The surface this binder covers is one side of a helix rich in lysine and arginine, together with nearby strands and loops. It belongs to a DUF3168 domain-containing protein from Brachyspira, and the binder is a 124-residue nanobody. Every structure and outcome here is a model's prediction, and none has been checked in the lab.

Target sequence: MMNKAMYKILKRISQSSQVEIAGVYFDFVEDEKVDINNNYIVYSLETNKPRYEYEYSRSIYQVAVYSKDLTTALEIQKYIGKYFTTLREKIDNIEICGCSVDSETHSKSENDFYQAISIINILYKY

Starting nanobody: DVQLVESGGGLVQPGGSLRLSCAYSGSINSVSDMDWYRQAPGKERELVAGIYKDEDTGADSTNYADSVKGRFTISRDSAKNTVYLQMNSLKPEDTAVYYCNADLWRGDYVNNYWGQGTQVTVSS

Positions are counted straight along each chain, with no antibody numbering scheme. Each variant is built from, and compared with, the best design so far, called the reference. Mutations are always in the nanobody.

The first variant changes Y to S at position 52 in CDR2, plus Y to N at 109 and V to A at 110 in CDR3. Y52 rests against the target's D92 and V110 against its Y7, while Y109 has no lasting contact. Given these mutations, the nanobody is predicted to bind better, and the variant becomes the reference. S52 hydrogen bonds to D92, N109 lies against the target's F26 and hydrogen bonds to its backbone, and A110 still meets Y7. Small polar side chains may reach partners that the tyrosines could not, though no single mutation can take the credit.

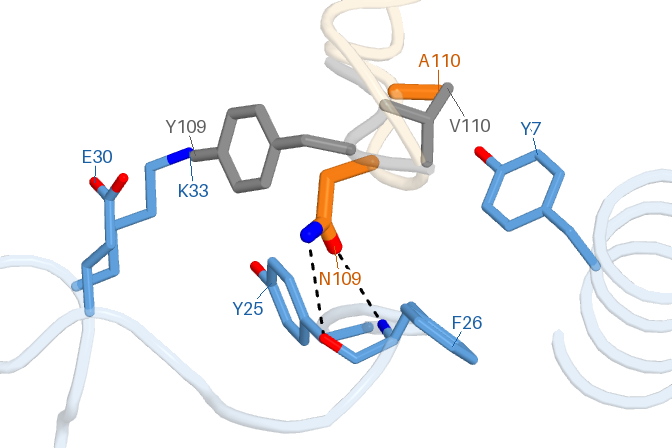
Y to N at 109 and V to A at 110 near the target's Y7, Y25 and F26, with old side chains gray, new ones orange and target residues blue. Only one of the repeated predictions is pictured each time, with dashes for its possible hydrogen bonds; only those that persist from model to model count as bonds in the text.

Next come D to L at position 54 in CDR2 and D to V at 108 in CDR3. D54 only grazes the target's N93, and D108 sits against its F26. Think of the pair as a predicted upgrade to binding, and both are carried forward. L54 settles against the target's D92 and N93, and V108 stays on F26. The nanobody's S61 also reaches D92, although its D33 lets go of the target's K8 and its A110 of Y7. Plausibly, it pays to remove one negative charge from beside an aspartate and another from an aromatic ring.

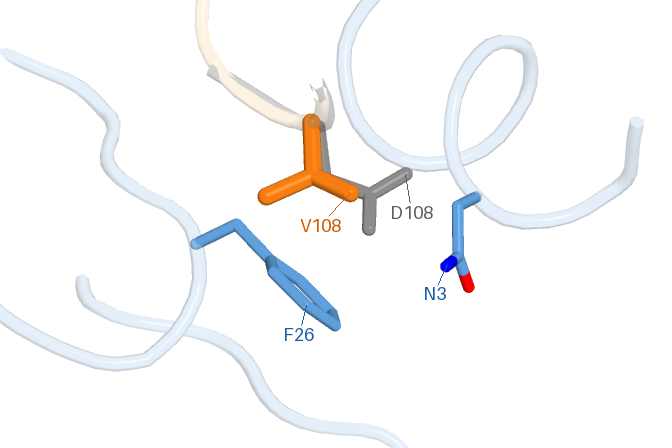
D to V at 108, with the target's N3 and F26.

Another variant combines V to F at position 31 in CDR1 with N to L at 101 and D to F at 103 in CDR3. V31 has no regular partner, N101 hydrogen bonds to the target's K11, and D103 forms a salt bridge with K11 while touching and hydrogen bonding to Y7. The change hurts predicted binding badly, so the reference stays. The model finds no convincing placement for the nanobody, which leaves no new contacts to inspect and no way to blame one mutation.

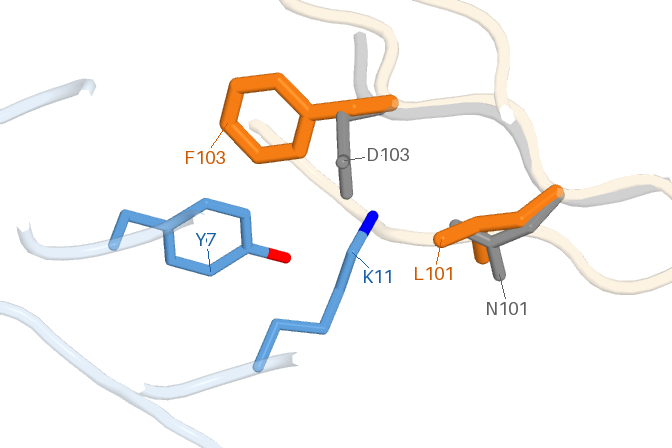
D to F at 103 and N to L at 101, overlaid on the reference pose by the target's Y7 and K11.

In CDR2, D to I at position 56 replaces a residue that just brushes the target's N93. Applied alone, it yields a much looser predicted binder and is dropped. I56 makes no consistent contact with the target. Losing so faint a contact does not explain the size of the effect, though the aspartate may help shape the loop.

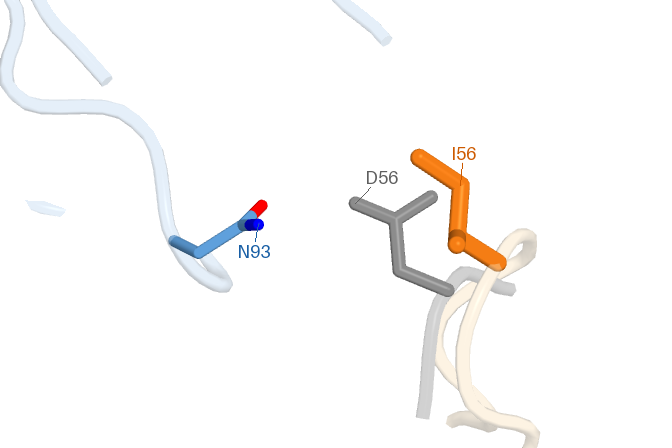
D to I at 56, with the target's N93.

S to T at position 52 is paired with N to S at 109. In the reference, S52 hydrogen bonds to the target's K8 and D92, and N109 holds F26 and its backbone. The nanobody bearing this pair is predicted to fall far short of the reference, and it has no reliable pose. Both swaps look conservative, but threonine's extra methyl may crowd its site, or serine may be too short to reach the strand.

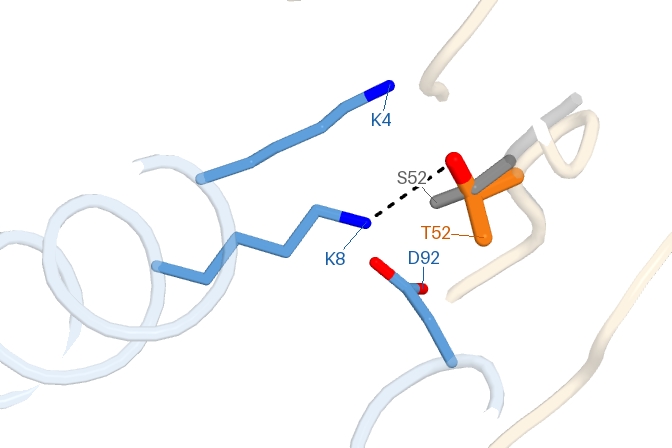
S to T at 52, with the target's K4, K8 and D92.

N to Y at position 111 alters a CDR3 residue that barely reaches the target's K33. With this mutation, the nanobody is expected to bind about as well as before, so the reference is unchanged. Y111 hydrogen bonds to the target's E30, and the nanobody's A110 returns to Y7. A hydrogen bond at the rim may be worth little when water can supply the same thing.

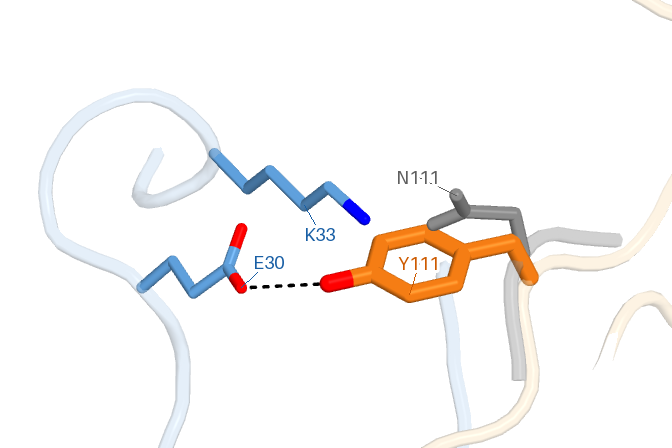
N to Y at 111, with the target's E30 and K33.

Now take D to R at position 33 and D to I at 35, both in CDR1, with L to E at 54. D33 and D35 form salt bridges with the target's K4 and K11 respectively, and L54 leans on its D92 and N93. Think of this set as a steep downgrade to predicted binding, and it is discarded. No trustworthy complex emerges. Charge is a reasonable suspect, since the variant would put arginine near lysines and glutamate near an aspartate.

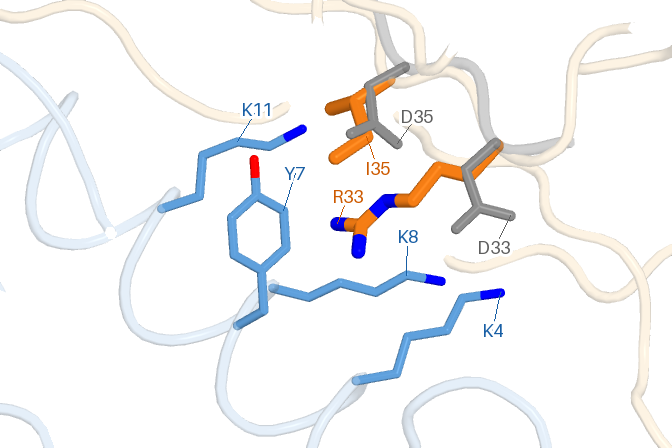
D to R at 33 and D to I at 35, overlaid on the reference pose by the target's K4, K8 and K11.

Back in CDR3, R to K at position 106 comes with N to L at 111. R106 has no persistent contact, and N111 skims the target's K33. The change is roughly neutral for predicted binding and is not kept. K106 remains unengaged and L111 only skims K33, so these side chains seem too peripheral for the swaps to matter.

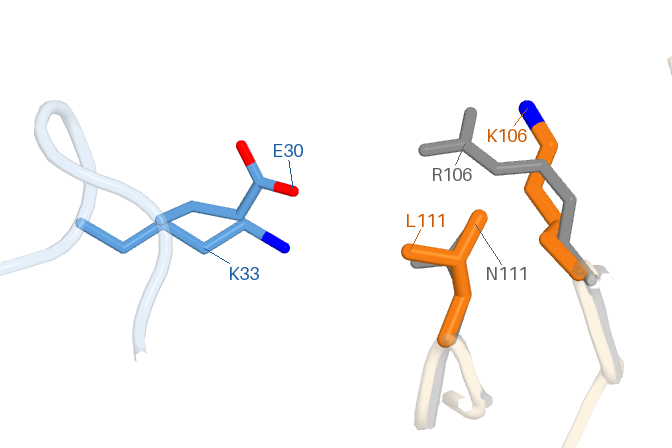
N to L at 111 and R to K at 106, with the target's E30 and K33.

The next variant has D to N at position 103, V to T at 108 and N to V at 109. D103 engages the target's Y7 and K11, while V108 and N109 both meet its F26. Together the mutations yield a looser modelled binder, and the reference holds. N103 touches and hydrogen bonds to K11 but leaves Y7, T108 stays on F26, and V109 comes away from the target. Elsewhere, the nanobody's D35 and S61 lose their partners, while its D33, W105 and A110 gain contacts. Valine's side chain cannot hydrogen bond to the target's backbone, which may account for part of the loss.

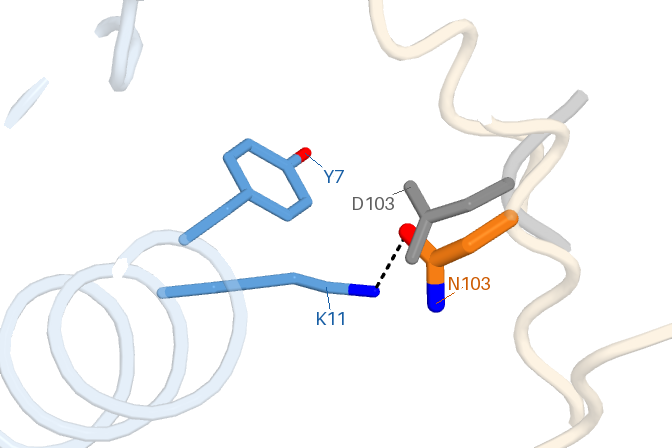
D to N at 103, with the target's Y7 and K11.

D to L at position 33 is tried alone, at the aspartate that pairs with the target's K4. The nanobody bearing it is expected to perform far below the reference, and it is set aside. The model can no longer place it with confidence. Because nothing else changes, this is direct evidence that D33 matters, probably as a negative charge facing the helix's lysines.

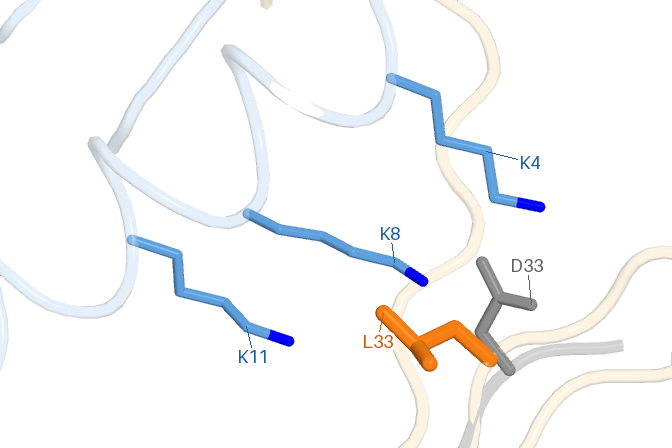
D to L at 33, overlaid on the reference pose by the target's K4, K8 and K11.

S to A at position 52 joins N to I at 101 and N to L at 109. The old residues hydrogen bond to the target's K8 and D92, its K11, and its F26 backbone, respectively. Given all three mutations, the nanobody is predicted to bind far worse, and none is kept. There is no dependable pose. None of the new side chains can hydrogen bond, and the combined loss may be too much, though the positions need not matter equally.

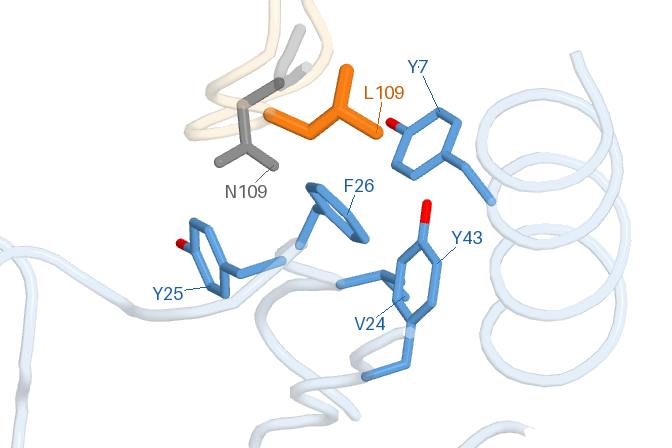
N to L at 109, with the target's V24, Y25, F26 and Y43.

Another combination is D to S at position 33, S to L at 52 and L to F at 54. D33 pairs with the target's K4, S52 bonds to its K8 and D92, and L54 covers D92 and N93. Think of it as a major predicted downgrade, which leaves the reference in place. The nanobody's placement again becomes uncertain. Losing D33 could be enough, and the added bulk in CDR2 may compound it.

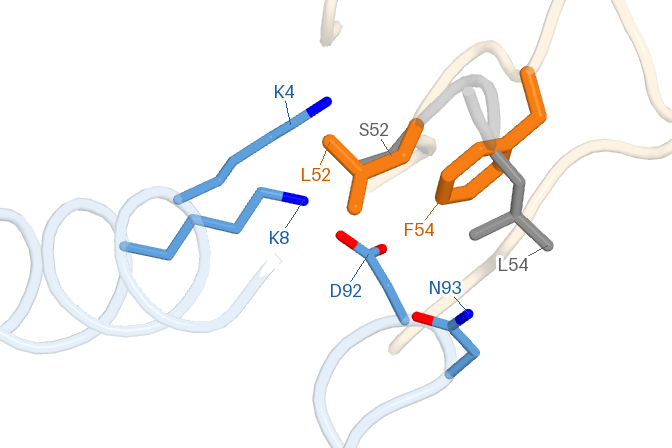
S to L at 52 and L to F at 54, overlaid on the reference pose by the target's K8, D92 and N93.

V to F at position 31 and D to F at 103 return, now with N to D at 111. V31 is unengaged, D103 holds the target's Y7 and K11, and N111 grazes its K33. The change helps predicted binding, and this variant becomes the reference. F103 lies against the target's K4, Y7 and K8, while F31 and D111 have no stable contacts. The nanobody's D33 regains the target's K8 but sits near the like-charged D92, its W105 picks up N3, and its S61 leaves D92. A ring covering tyrosine and the greasy stems of lysines may outweigh the lost salt bridge, though this mutation is not tested alone.

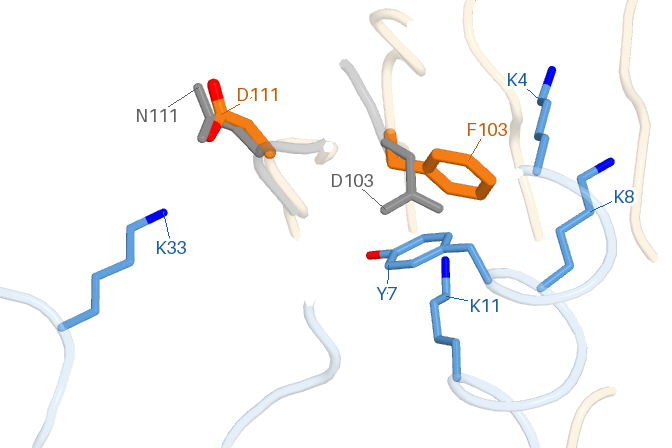
D to F at 103 and N to D at 111, with the target's K4, Y7, K8, K11 and K33.

S to N at position 52 is then combined with N to S at 112 in CDR3. S52 hydrogen bonds to the target's D92, and N112 to its Y7 and K11. Applied to the reference, the pair yields a far weaker predicted binder and is dropped. No credible pose is found. Both positions remain polar, so side-chain length may matter as much as the ability to hydrogen bond.

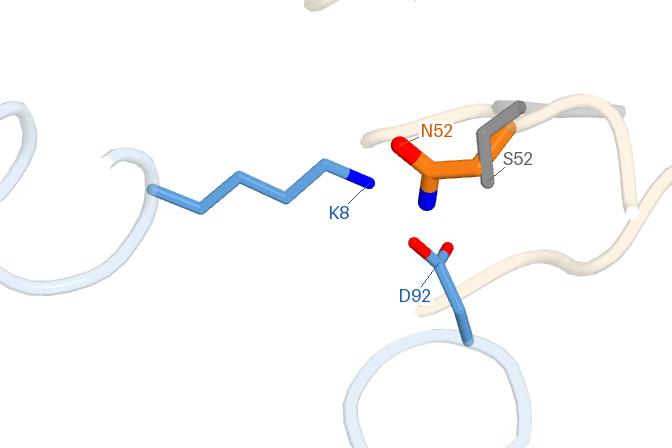
S to N at 52, overlaid on the reference pose by the target's K8 and D92.

N to L at position 101 is tried by itself, at the asparagine that hydrogen bonds to the target's K11. The nanobody bearing it is predicted to outperform the reference and takes its place. L101 rests against K11, probably favoring the lysine's hydrocarbon stem. The nanobody's E55 takes over the salt bridge with the target's K4 from D33, and S61 bonds to the target's N93 backbone. The nanobody's Y37 shifts from K11 to R12, and its D35 also releases K11.

This design differs from the earlier, unsuccessful variant with F31, L101 and F103 only in having D111. The contacts do not explain that gap, so it is a warning against condemning a mutation for one combination.

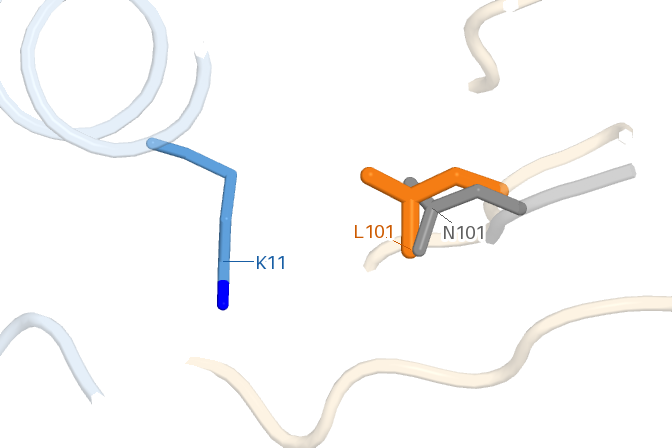
N to L at 101, with the target's K11.

S to G at position 52 comes with L to Y at 101 and N to Y at 112. S52 bonds to the target's K8 and D92, L101 touches its K11, and N112 bonds to Y7 and K11. With these mutations, the nanobody is expected to bind much worse, so the reference stands. The model offers no firm placement. Two tyrosines may overcrowd K11, and glycine lacks serine's hydroxyl.

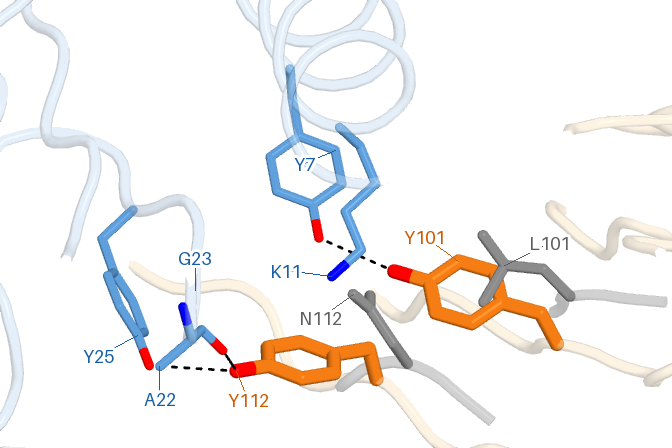
N to Y at 112 and L to Y at 101, with the target's Y7, K11 and Y25.

Within CDR3, L to D at position 101 is combined with W to S at 105 and A to Y at 110. L101 meets the target's K11, W105 spreads over its K4, Y7 and K8, and A110 touches Y7 and hydrogen bonds to it through the backbone. Think of this as a large downgrade to expected binding, and it is not carried forward. The pose is too uncertain to read. The variant removes nonpolar cover from the helix and adds bulk beside Y7, and either could be costly.

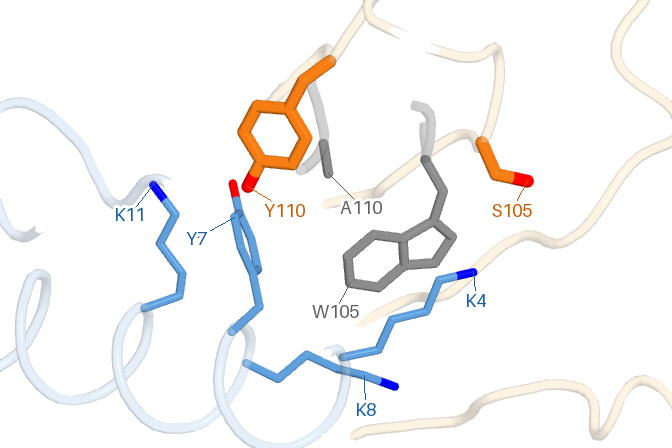
A to Y at 110 and W to S at 105, overlaid on the reference pose by the target's K4, Y7, K8 and K11.

The best design overall is the one made by adding N to L at position 101 on its own. It carries F31, S52, L54, L101, F103, V108, N109, A110 and D111, has a confidently modelled interface, and is predicted to bind far better than the start.

Final nanobody: DVQLVESGGGLVQPGGSLRLSCAYSGSINSFSDMDWYRQAPGKERELVAGISKLEDTGADSTNYADSVKGRFTISRDSAKNTVYLQMNSLKPEDTAVYYCLAFLWRGVNADNYWGQGTQVTVSS

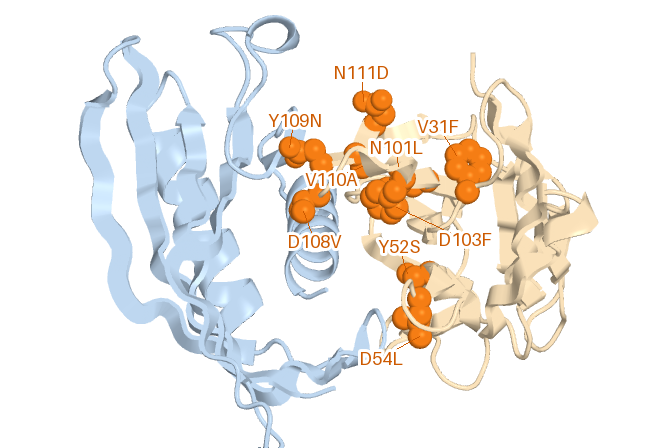
The final complex, with the target pale blue, the nanobody pale orange and the side chains that differ from the start as orange spheres.

What the predictions favor against this target is nonpolar cover for its helix, with a few well-placed polar anchors. The nanobody's L101, F103 and W105 cover the target's K4, Y7, K8 and K11, while a small A110 and a hydrogen-bonding N112 sit beside Y7. An acid at position 33 has strong support, pairing with the target's K8 while the nanobody's E55 takes K4. The unmutated framework residues Y37, E44, R45, L47 and W114 hold the target's R12 and Q15 through Q18.

On the flanks, the predictions favor S52 and a nonpolar L54 at the target's D92 loop, and V108 and N109 at its F26 strand. Every variant that replaces S52 or N109 fares worse, although always with other mutations present. Position 111 accepts varied side chains. The changes to avoid are hydrophobic replacements for D33 or D56 and, less certainly, like charges facing each other, extra bulk at 52, 110 or 112, and the loss of W105.